# Side-chain preferences of a minibinder against FliS

A single tryptophan, set among leucines and isoleucines, marks the largely helical site considered here on FliS, a flagellar secretion chaperone from Idiomarinaceae. An 87-residue minibinder meets this surface mainly through its first and fourth helices.

Target sequence: MKKGLNAYKQVGVRDQLGAADAYQVIQMLMQGGIDRMVMAKAAIERKDLSAKSEHISRAIAIVRALNDSLRPVEGGEEITNNLGSLYDFIVDSLSEASRENSVEKIKASQDILSTIKEGWDSIPQDVRQSTLSSHHANAEGF

Starting binder: SEYKKKLFGLLKRFSEKAFEKKLEEFAKIEGEDVAKDIKEEFDKAKDEKAIKKLLKKAAKAVKGEPNFEFFMLFFMQMKILWKARQQ

Modelled complex:
């Protein structure tokens, strides 16, 4: 259970650490989704369809968590809408890939999420501390 | 591969549109000349080192403006679009 107000400004430097933690959590979620897609492709190739289903289900859950963590922000509506649409496309593609056992559709989804993660990874450190929660809502709710 | 091309086409199209809109807003905040310089350097960036250097330069140009969501989105969009263009 999350406490009410943050520990009022006595941890002003810790506000920066909190933003860095949120940045790293989103970064880890993106990597986790990518890793699950890699594992799902390998499972298809070895015909382990039970493992494939588990890995795809996990990848979908991660991408939905990324999507659910988005929040509308003034000035950022276009990118948050576009990210949400891309996350929806990835979920749909992974669902289709699972039904079809399509390594190609998983690879396409992986490449898109990797490109999004490269964008996330490239945010300059100078701006990370003031901006992280405005794109992805608090990731603690996963 | 056909499916991958469709998804990257959407990524590129969404990123181009978002980048154009953000560049216009950046110009209103930091000035037309700064925005034009960033756009030109972005179009010329040919490798990861160049785009990384440009992102650091642009971050310093914002002069401590507190419009944090704008600049985070702007930098993320720049990298995403640049990467999508390499595909």

Every structure and binding outcome below comes from computation, and none from measurement. Each trial makes one substitution in the parent, the best design up to that point. Substituted residues always belong to the binder, and the partners they touch to the target.

## The hydrophobic faces of helices 1 and 4

The first trial, F8E, replaces a helix 1 phenylalanine lying against the target's Asp111 and Ile112. With this substitution, the binder is predicted to bind less readily. No reliable pose emerges, plausibly because glutamate removes nonpolar cover from Ile112 and brings a negative charge toward Asp111.

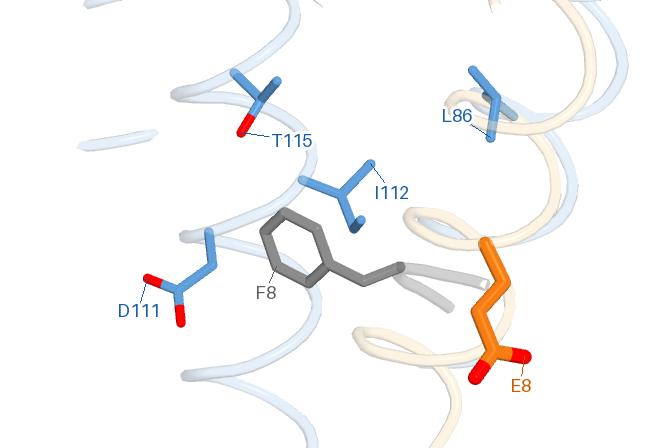
F8E laid onto the parent's pose, with the old side chain gray, the new one orange, and target Leu86, Asp111, Ile112 and Thr115 blue. Only one of the repeated predictions is pictured each time, with dashes for its possible hydrogen bonds; the text counts only contacts that most of the models share.

F75W enlarges the helix 4 ring that rests on the target's Pro124 and Val127. The mutant is expected to bind less avidly than the parent. Its placement is uncertain, and the indole may be too broad for this patch.

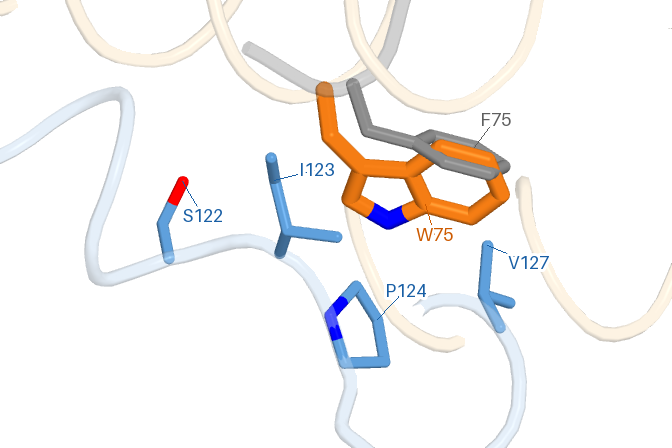
F75W beside target Pro124 and Val127.

Q77M exchanges a helix 4 glutamine touching the target's Ile79 for methionine. Predicted binding rises sharply, and this variant becomes the parent. Met77 still touches Ile79, now joined by the binder's Ala18, while binder Met72 and Met76 lose target His135 and Leu83, respectively. A flexible nonpolar chain probably suits the isoleucine better than an amide, which is costly to withdraw from water.

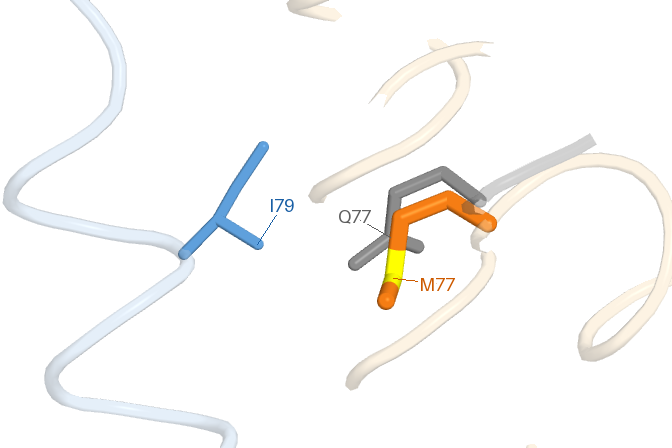
Q77M beside target Ile79.

M72R puts arginine where a helix 4 methionine meets the target's tryptophan, Trp120, and nearby Ile123. The binder is now predicted to bind far less readily. The complex cannot be modelled with confidence, which is consistent with the cost of burying a charge against hydrophobic residues.

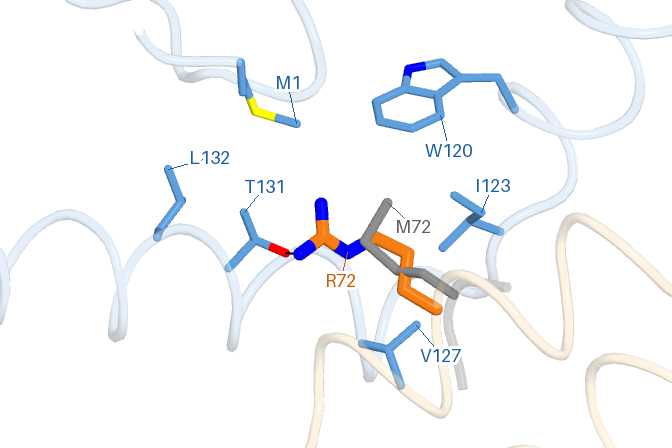
M72R near target Trp120, Ile123 and Val127.

L7Y alters a helix 1 leucine seated on the target's Ala108 and Ile112. The mutant is expected to bind much less avidly than the parent. It has no dependable pose, and the longer, hydroxyl-bearing ring may not fit between the helices.

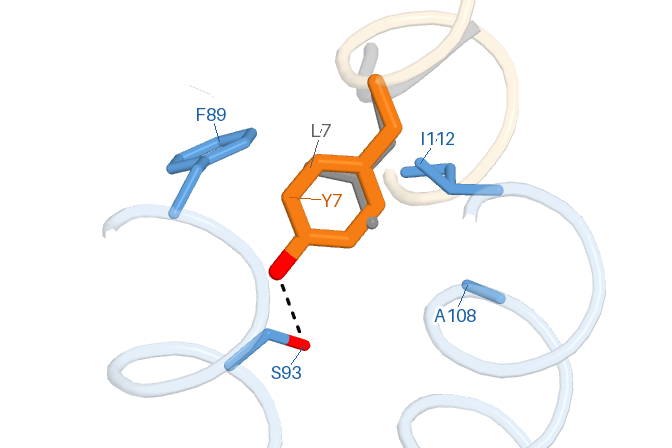
L7Y among target Phe89, Ser93, Ala108 and Ile112.

## Polar flanks and neighboring packing sites

F68Y adds a hydroxyl to a helix 4 ring that contacts the target's Thr131, His135 and His136. Computed binding is down relative to the parent. Tyr68 keeps only Thr131, suggesting that the hydroxyl displaces the ring from the histidines.

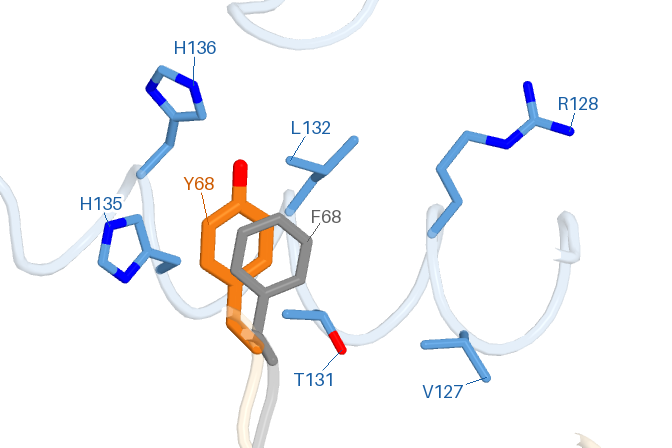
F68Y near target Thr131, His135 and His136.

K83Y replaces a helix 4 lysine that lies along the target's Thr115 and forms a salt bridge with Glu118. Carrying tyrosine, the binder is predicted to bind far less readily. No trustworthy arrangement results. Loss of the charge pair is a likely cause, though the ring's bulk may contribute.

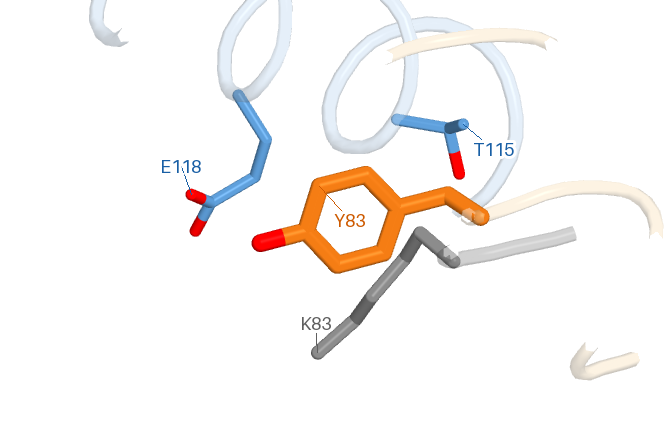
K83Y beside target Thr115 and Glu118.

F14L trims a helix 1 side chain that touches the target's Asn82. The mutant is expected to bind less avidly than the parent. Yet Leu14 touches both Asn82 and Leu86 and makes a backbone hydrogen bond to Asn82, while binder Met76 regains target Leu83. These contacts do not explain the decline.

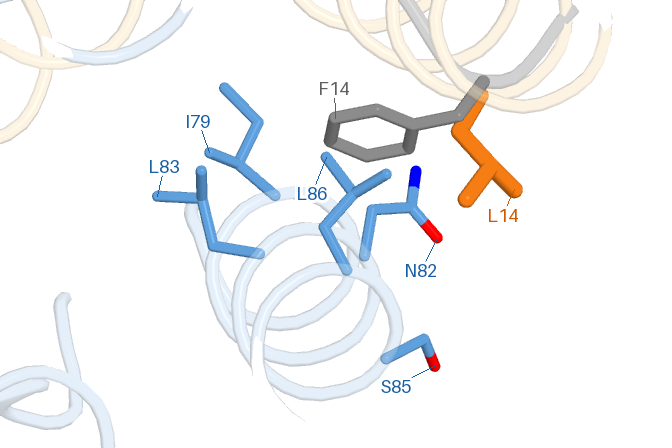
F14L near target Asn82, Leu83 and Leu86.

E48K reverses the charge of a helix 3 glutamate close to the target's similarly charged Glu118. Predicted binding falls steeply from that of the parent. Lys48 finds no lasting partner, so removing the apparent repulsion yields no salt bridge. The contacts leave so large a loss unexplained.

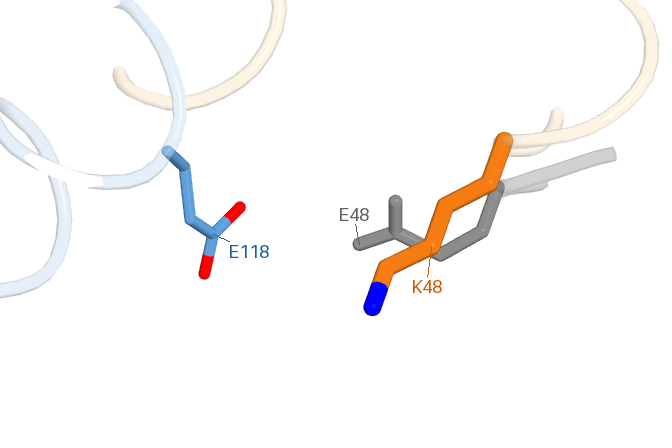
E48K with target Glu118.

F75W returns, now in the parent carrying Met77, where Phe75 still rests on the target's Pro124 and Val127. This time the binder is predicted to bind far less readily. The pose is again unresolved, strengthening the inference that tryptophan is too large here.

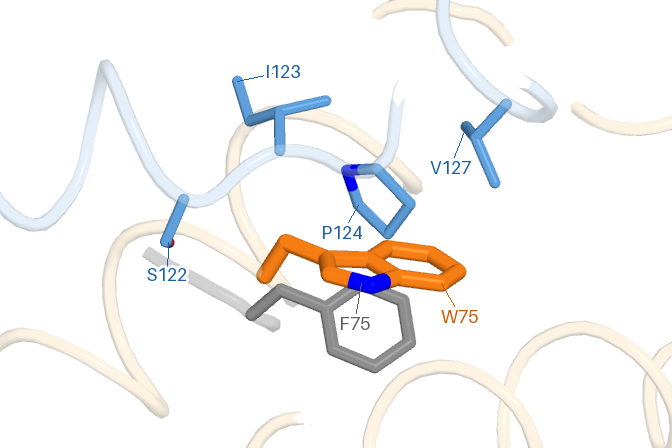
F75W with target Ser122, Ile123, Pro124 and Val127.

K4R changes a helix 1 lysine that pairs with the target's Asp111 but also sits near its positively charged Lys107. The mutant is expected to bind more avidly than the parent, and takes its place. Arg4 keeps the salt bridge, leans on Ala108 and is no longer close to Lys107, although binder Lys79 loses its hydrogen bond to target Ser122. The gain may come from retaining the attraction with less repulsion.

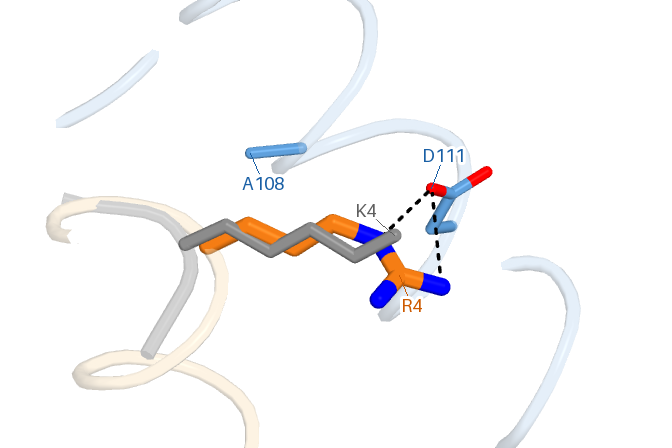
K4R beside target Ala108 and Asp111.

## Along helix 1

F14L is tried again in this parent, whose Phe14 still touches the target's Asn82. Computed binding is essentially flat, and the parent stays. Leu14 reaches Asn82 and Leu86, as it did earlier, so the added contact brings no advantage in either background.

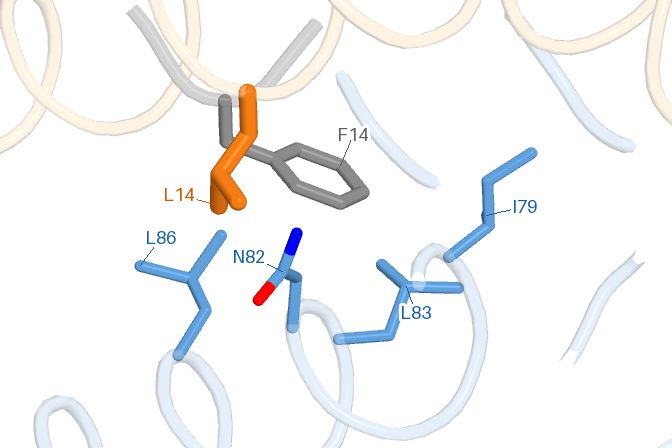
F14L among target Ile79, Asn82, Leu83 and Leu86.

L7H replaces the leucine that now contacts the target's Phe89 as well as Ala108 and Ile112. With histidine, the binder is predicted to bind much less readily. It cannot be placed reliably. Taken with L7Y, this suggests that the pocket prefers an aliphatic chain to a rigid ring bearing polar atoms.

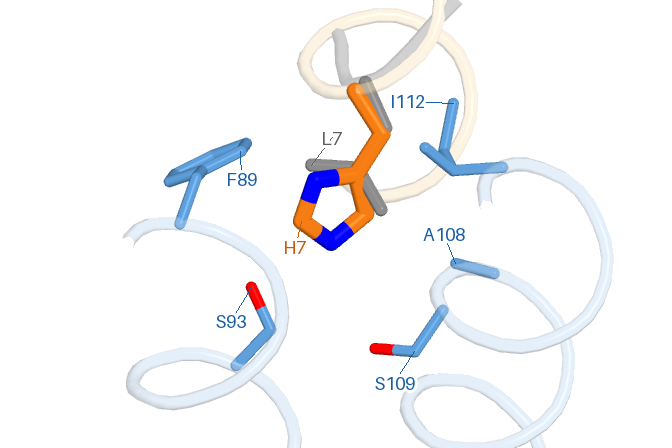
L7H among target Phe89, Ala108 and Ile112.

One turn along, L11F enlarges a leucine nestled against the target's Leu86, Ile112 and Thr115. The mutant is expected to bind far less avidly than the parent. No convincing complex is obtained. Since phenylalanine is also hydrophobic, size or shape is the likelier problem.

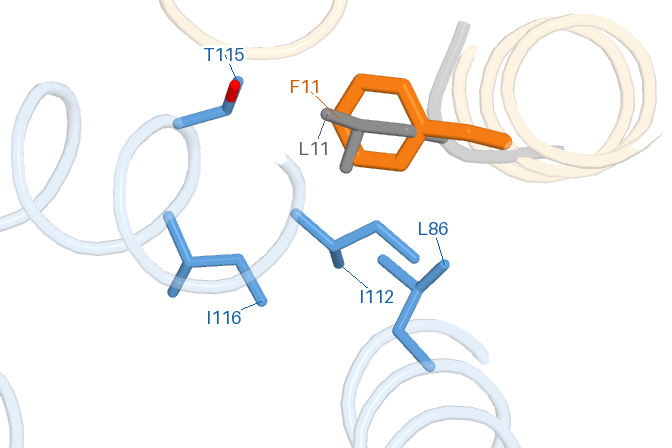
L11F among target Leu86, Ile112, Thr115 and Ile116.

## The Ile79 patch and the periphery

K22L exchanges a helix 1 lysine lying against the target's Ile79 for leucine. Predicted binding is up, and the variant becomes the parent. Leu22 keeps that contact, while binder Lys21, Phe70 and Leu73 gain target Ile79, Gly75 and Val73, respectively, and binder Phe8 loses target Thr115. As with Q77M, a nonpolar neighbor seems to suit Ile79, and it may also help the adjoining target loop settle against the binder.

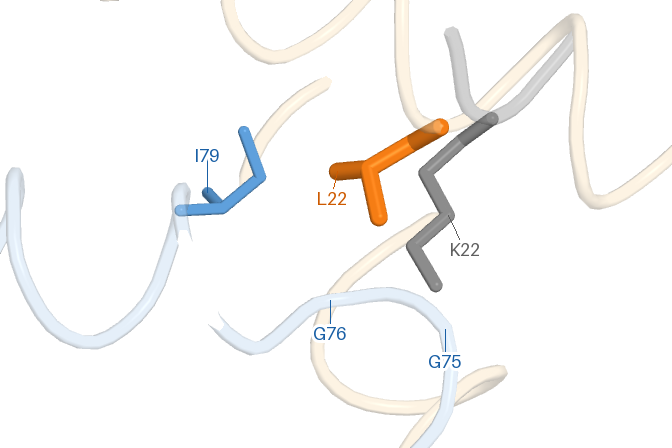
K22L near target Gly75, Gly76 and Ile79.

E65D shortens a loop glutamate that has no consistent contact with the target. The binder is predicted to bind about as before, and the substitution is not kept. Asp65 is equally unengaged, which probably accounts for the indifference.

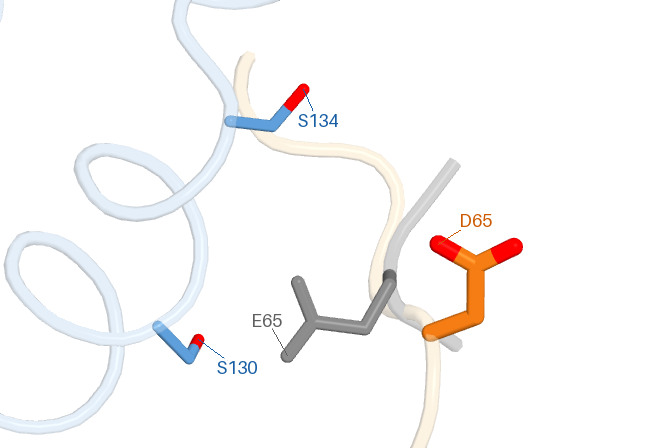
E65D with target Ser130 and Ser134.

F68P removes the helix 4 ring, which in this parent touches the target's Thr131 and Ser134. The mutant is expected to bind much as the parent does, and is not carried forward. Pro68 retains only Thr131. Proline usually disrupts helices, but may be tolerated this near the start of one.

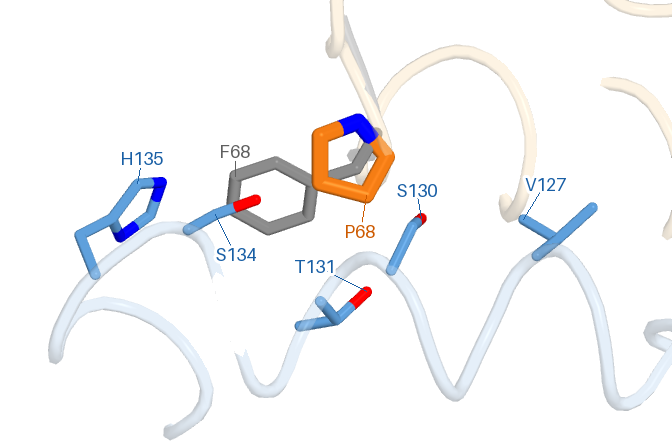
F68P near target Thr131 and Ser134.

F68T puts a small polar residue in place of the same ring beside Thr131 and Ser134. Computed binding is about level with the parent, which is retained. Thr68 touches the target's Ser130 and Thr131. The ring thus appears dispensable, and the earlier tyrosine penalty may reflect its hydroxyl or the different parent.

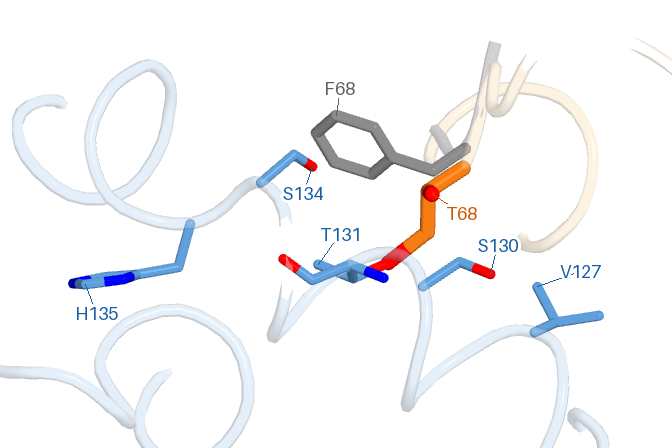
F68T near target Ser130, Thr131 and Ser134.

A18Y introduces a large ring where a helix 1 alanine meets the target's Ile79. The binder is now predicted to bind less readily. Tyr18 hydrogen bonds to the backbone of Ile79 and touches that residue, Asn82 and Leu83. Elsewhere, binder Tyr3 and Leu7 gain target Glu96 and Ser93, respectively, but Tyr3 loses its hydrogen bond to Ser93, and binder Lys21 and Phe70 part from target Ile79 and Gly75. The added bulk probably shifts the binder, costing more than the local contacts repay.

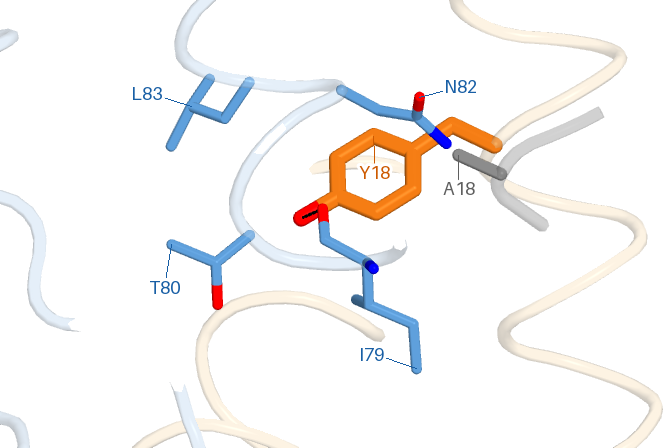
A18Y among target Ile79, Thr80, Asn82 and Leu83.

## The interface as a whole

The best design is K4R+K22L+Q77M, which is predicted to bind far better than the starting binder and has a confidently modelled interface.

Final binder: SEYRKKLFGLLKRFSEKAFEKLLEEFAKIEGEDVAKDIKEEFDKAKDEKAIKKLLKKAAKAVKGEPNFEFFMLFFMMMKILWKARQQ

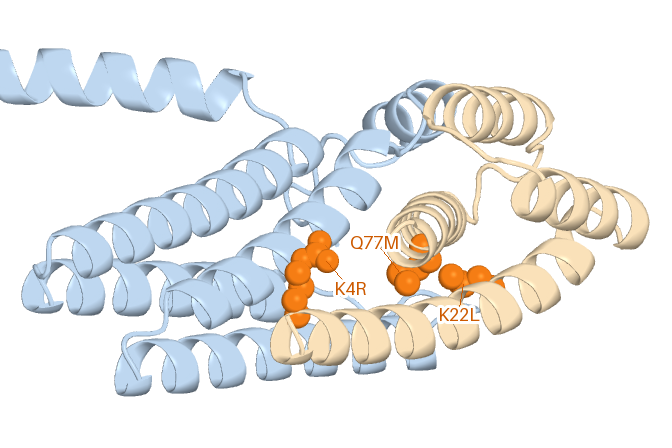
The final complex, with the target pale blue, the binder pale orange and the side chains of K4R+K22L+Q77M as orange spheres.

The predictions favor a closely fitted hydrophobic core. On binder helix 1, this means leucines at positions 7 and 11 and phenylalanine at 8, around the target's Ile112. On helix 4, it means methionine at 72 against target Trp120 and phenylalanine at 75 against target Pro124 and Val127. Binder Met76 and Ile80 also line this face, though neither is varied.

Near the target's Ile79, the models prefer nonpolar side chains at binder positions 22 and 77, although Met77 shows no steady contact in the final complex, and they prefer alanine to tyrosine at 18. Positive charges flank the core, with binder Arg4 paired to target Asp111 and binder Lys83 to target Glu118. The binder's periphery is more permissive, accepting aspartate at 65 and proline or threonine at 68, while leucine at 14 is at best neutral.

The changes predicted to weaken binding are charged or polar groups in the core, larger rings at binder positions 7, 11, 18, 68 and 75, tyrosine in place of Lys83, and charge reversal at Glu48. Additional contacts alone do not reliably signal a better design.